A minibinder for an archease domain-containing protein

The target is an archease domain-containing protein from the Parcubacteria group.

Target sequence: MKKYEVLEHKADLKIRAFGKTKEELFQNMLLGMSESQKPEIKDNKKTERKIKIKSLNPLSLLVDFLSEILYFNQINKEIYSNVDFIRFTDTELEARLAGRKVERLGEDIKAVTYHNLDVHQKKDKTWEAIVLFDV

Starting binder sequence: SLLFGLFFSAENIDAKYQRLVDRVNSPEDKKFGLYQARRMLKDLERLMAELEASDDPDAEEKWAIADERANIVLAIIGEIEAR

All structures and mutation effects described here come from computational prediction, not from measurement.

The first variant carries R23K in the binder's second helix, and predicted binding is far weaker than for the starting design, which remains the template (the best design so far). R23 forms a salt bridge with target E68 and lies against target Y71, whereas the lysine variant has no reliable placement on the target. Since lysine keeps the charge, arginine's reach and flat guanidinium group probably matter.

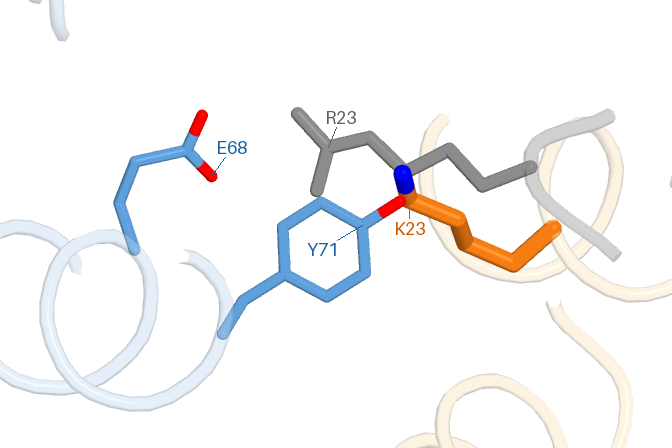
R23K overlaid on the template's pose, with the old side chain gray, the new one orange, and target E68 and Y71 blue. The close-ups each come from a single predicted structure, whose polar contacts are dashed; the text follows the consensus of the predictions, so the two can differ.

D43Q, in the third helix, greatly reduces predicted binding. D43 rests against target Y114 and hydrogen-bonds to its backbone. With the longer, neutral glutamine no dependable complex emerges, suggesting that a short carboxylate suits this spot.

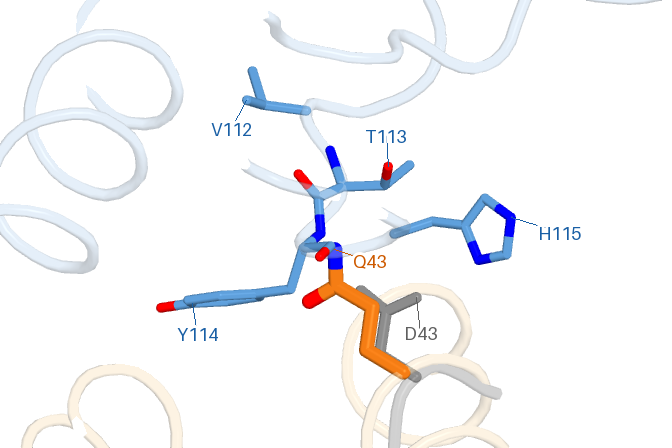
D43Q overlaid on the template's pose, beside target V112, T113, Y114 and H115.

With F8D+D43K, predicted binding is also far weaker. F8, in a binder loop, only grazes target L56 and S60, while D43 supplies the backbone hydrogen bond. The variant puts a charge in place of the ring and reverses the charge at 43. Its position on the target is uncertain, and neither mutation can be blamed alone.

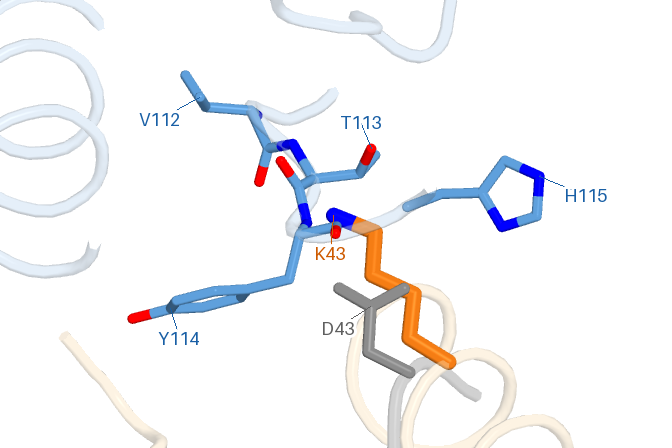
D43K from F8D+D43K, overlaid on the template's pose beside target V112, T113, Y114 and H115.

L2M, in the first helix, leaves predicted binding essentially unchanged. Neither hydrophobic side chain makes a lasting contact with the target, and the template keeps leucine.

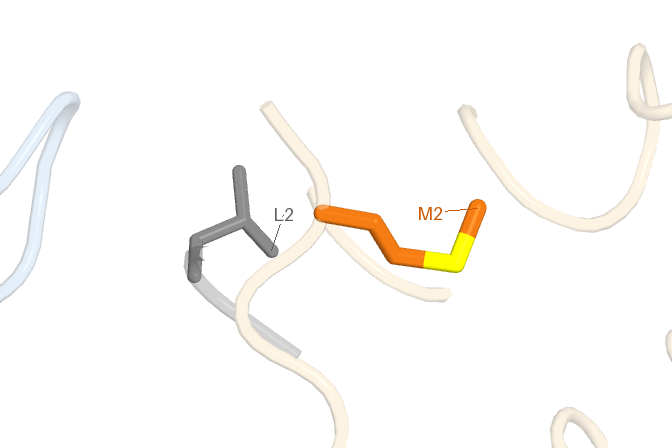
L2M with the old binder overlaid on the new pose and no target residue near enough to draw.

Y35W, in the third helix, greatly improves predicted binding. Tyrosine lies against target K110, A111 and D134 and hydrogen-bonds to D134. Tryptophan gives up that bond and settles against target D108 and K110. Its broader ring may cover the aliphatic parts of these charged residues well enough to outweigh the loss. This variant becomes the template.

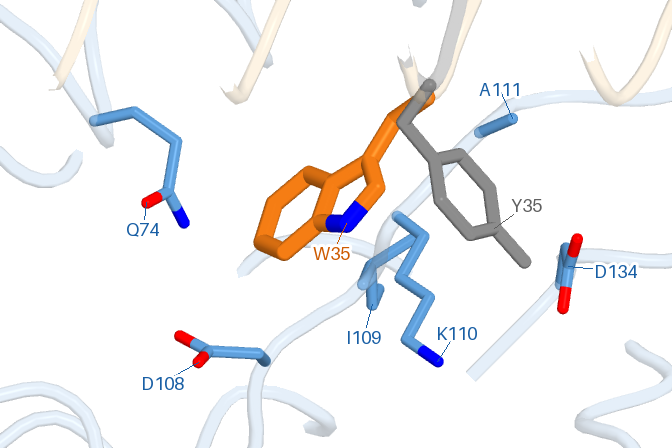
Y35W among target Q74, D108, I109, K110, A111 and D134.

Predicted binding falls sharply with F4Q in the first helix. F4 has no persistent target contact in this template, so direct contacts do not explain why the glutamine variant lacks a well-defined binding mode.

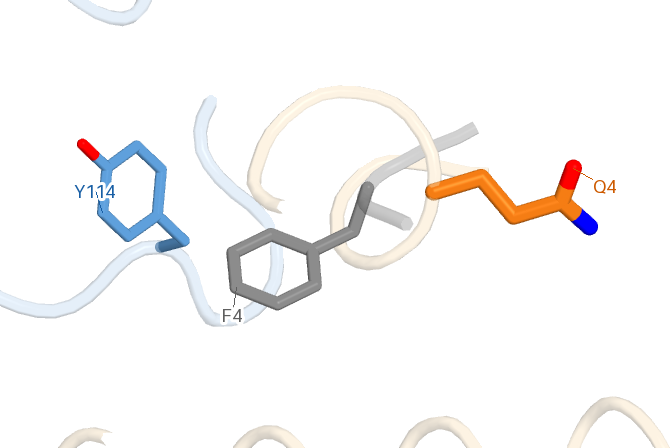
F4Q overlaid on the template's pose, near target Y114.

The D43I variant has much weaker predicted binding. In the current template D43 only brushes target T113, Y114 and H115, yet with isoleucine the complex cannot be modelled with confidence. Both a polar amide and a branched hydrocarbon thus fall short, hinting at a preference for aspartate that these light contacts do not fully explain.

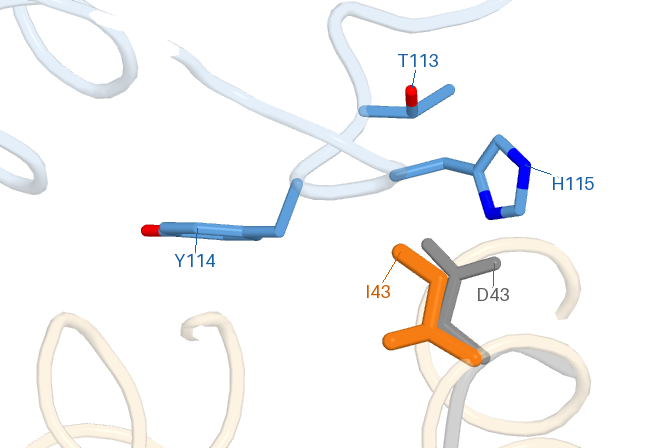
D43I overlaid on the template's pose, beside target T113, Y114 and H115.

With G5L in the first helix, predicted binding is much stronger. Glycine makes no stable contact, whereas leucine presses against target Y114. Its neighbours engage too: binder L2 meets target H115, and binder F4 meets target N57 and L59. Leucine adds nonpolar surface and favors a helix more than glycine does, and either effect could help seat this segment. The template now carries G5L+Y35W.

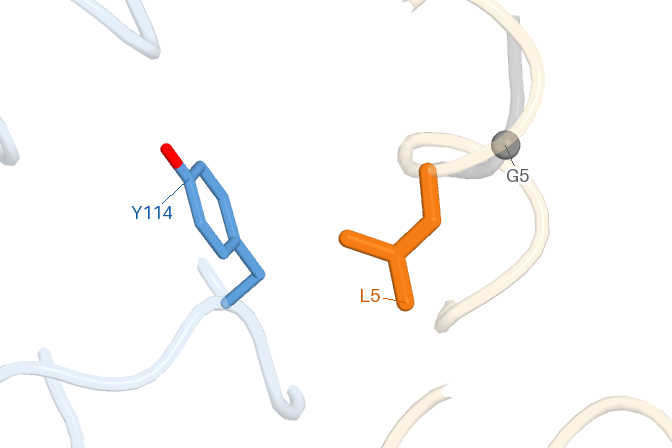
G5L next to target Y114.

E28Y, in the third helix, strongly reduces predicted binding. E28 forms a salt bridge with target K77 in the starting design but merely skims target I75 in this template. The tyrosine variant finds no reliable placement. Lost charge or added bulk may be responsible, though so slight a contact offers little explanation.

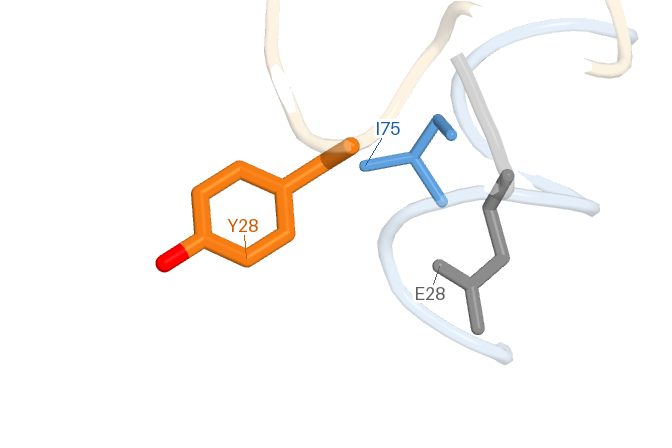
E28Y overlaid on the template's pose, near target I75.

For R23E, predicted binding is far weaker. The arginine that pairs with target E68 and leans on target Y71 gives way to an acid, and the arrangement of the complex becomes uncertain. Repulsion from E68 is plausible, but given the lysine result, the site seems to need arginine's shape as well as its charge.

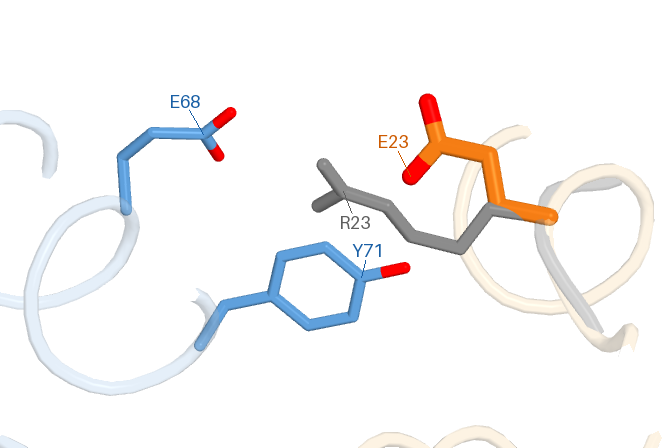
R23E overlaid on the template's pose, with target E68 and Y71.

F7E+R46D changes the first and third helices together, and predicted binding is improved. F7 has no consistent partner, while E7 hydrogen-bonds to target N57. R46 rests against target H115, and D46 keeps that contact and adds a hydrogen bond. Elsewhere, binder N12 loses touch with target L56. Both carboxylates can accept hydrogen bonds from these polar side chains, which may explain the gain, but their contributions cannot be separated. Both enter the template.

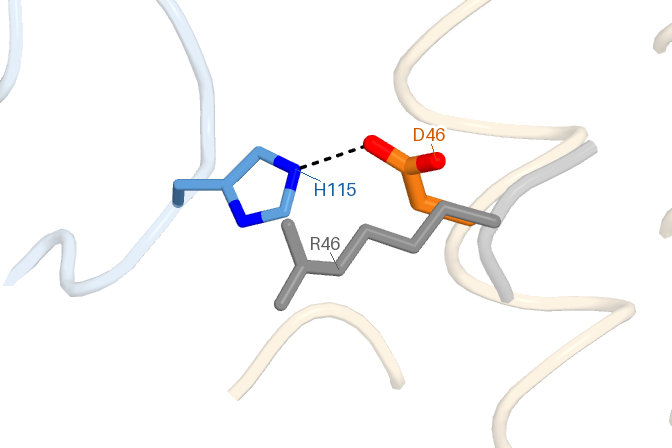
R46D from F7E+R46D, beside target H115.

F4L makes no appreciable difference to predicted binding. F4 by now lies against target N57, L59, S60 and Y114, and leucine retains only L59 and Y114. The hydrophobic contacts appear to be sufficient, although the template keeps phenylalanine.

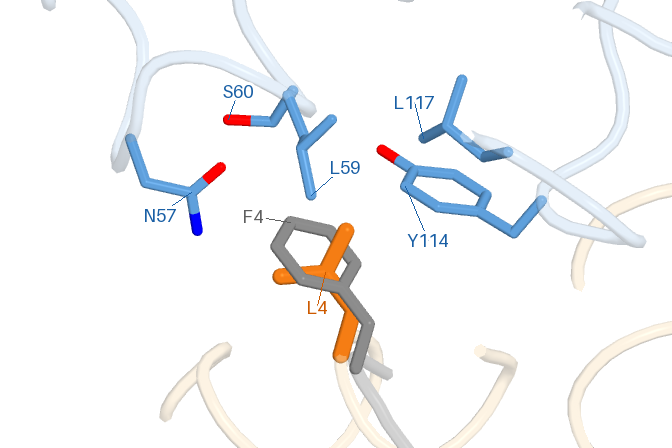
F4L among target N57, L59, S60, Y114 and L117.

Predicted binding is reduced by K16F+W35R, in the second and third helices. K16 forms a salt bridge with target D64, which phenylalanine hardly reaches. W35 here contacts target Q74, D108 and K110, while arginine forms a salt bridge with D108 and stays against K110. Binder Q36 also gains contact with target A111. The lost ion pair is a plausible cause, but this variant alone cannot distinguish the two mutations, and neither is kept.

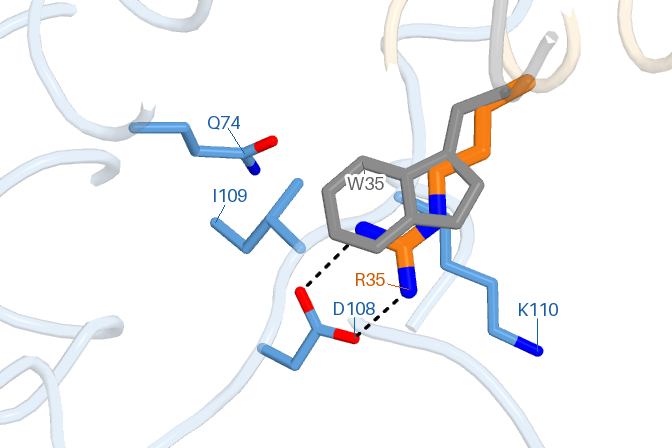
W35R from K16F+W35R, with target Q74, D108, I109 and K110.

With F4P, predicted binding is about the same as the template's. Proline keeps only the contact with target L59, and binder F8 loses its contact with target S60. Proline is often tolerated in a helix's first turn, and like leucine it is nonpolar, which may set both apart from glutamine, although that was tried on an earlier template. F4 stays.

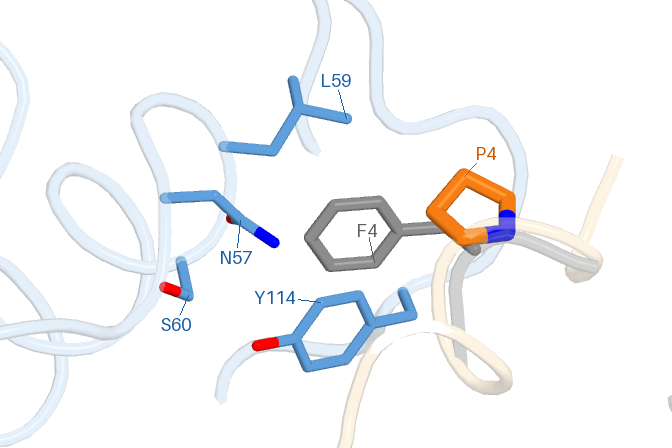
F4P near target N57, L59, S60 and Y114.

W35R on its own leaves predicted binding essentially unchanged. Arginine loses tryptophan's contact with target Q74 but still lies along target K110, and its salt bridge to target D108 may compensate. This points to K16F as the likely cause of the decline in K16F+W35R. The template retains W35.

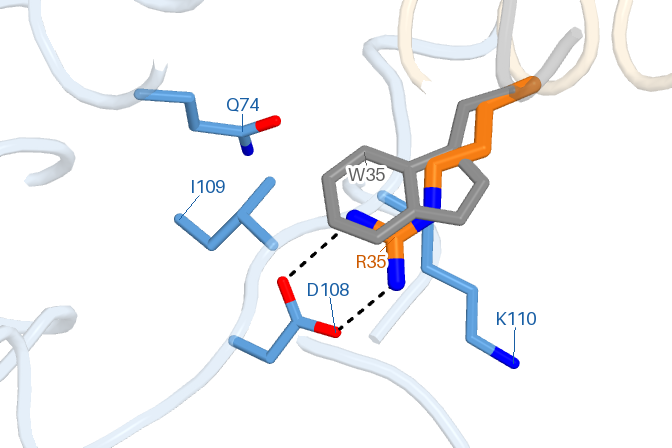
W35R alone, with target Q74, D108, I109 and K110.

R39V, in the third helix, weakens predicted binding. Valine preserves arginine's contacts with target A111, T113 and D134 but cannot form its salt bridge to D134. New contacts from binder Q36 to target A111 and from binder D43 to target T113 do not make up the difference, so the ion pair appears to matter.

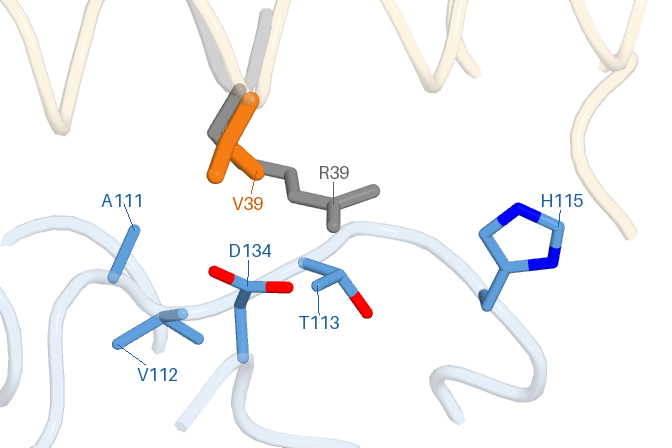
R39V beside target A111, V112, T113, H115 and D134.

The best design in the series is G5L+F7E+Y35W+R46D, with much stronger predicted binding than the starting design and a confidently modelled interface.

Final binder sequence: SLLFLLEFSAENIDAKYQRLVDRVNSPEDKKFGLWQARRMLKDLEDLMAELEASDDPDAEEKWAIADERANIVLAIIGEIEAR

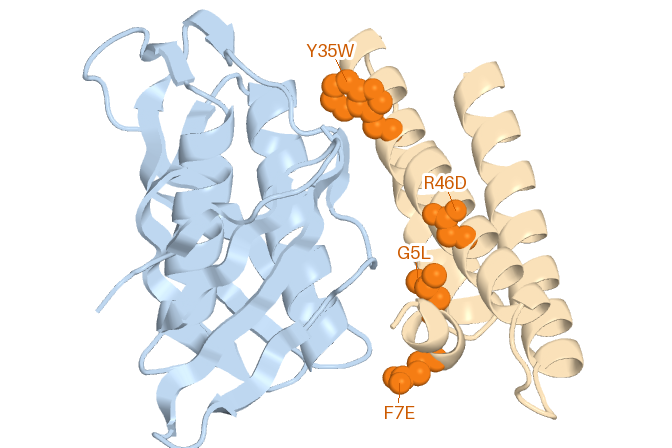
The final complex, with the target pale blue, the binder pale orange, and the side chains that differ from the start as orange spheres.

Against this target, the predictions favor basic binder residues facing the target's acids: K16 at D64, R19 and R23 at E68, and R39 at D134. They also favor nonpolar cover around target Y114, supplied by binder L2, F4, L5, F8 and M40, with leucine clearly preferred to glycine at position 5. Once L5 is present, position 4 accepts smaller nonpolar residues. Binder position 35 does best with a large side chain spanning target D108 and K110, either tryptophan or arginine.

Binder carboxylates provide modelled hydrogen bonds, from D43 to the backbone of target Y114, and from E7 and D46, tested only together, to target N57 and H115. Binder D29 and F32 at target Y71, and binder Q36 at the backbone of target K110, complete the interface but were not varied. The predictions argue most strongly against replacing R23, even with lysine, against replacing D43, and against glutamine at 4 or tyrosine at 28. They also disfavor trading the salt bridge at 39, and probably the one at 16, for a hydrophobic side chain.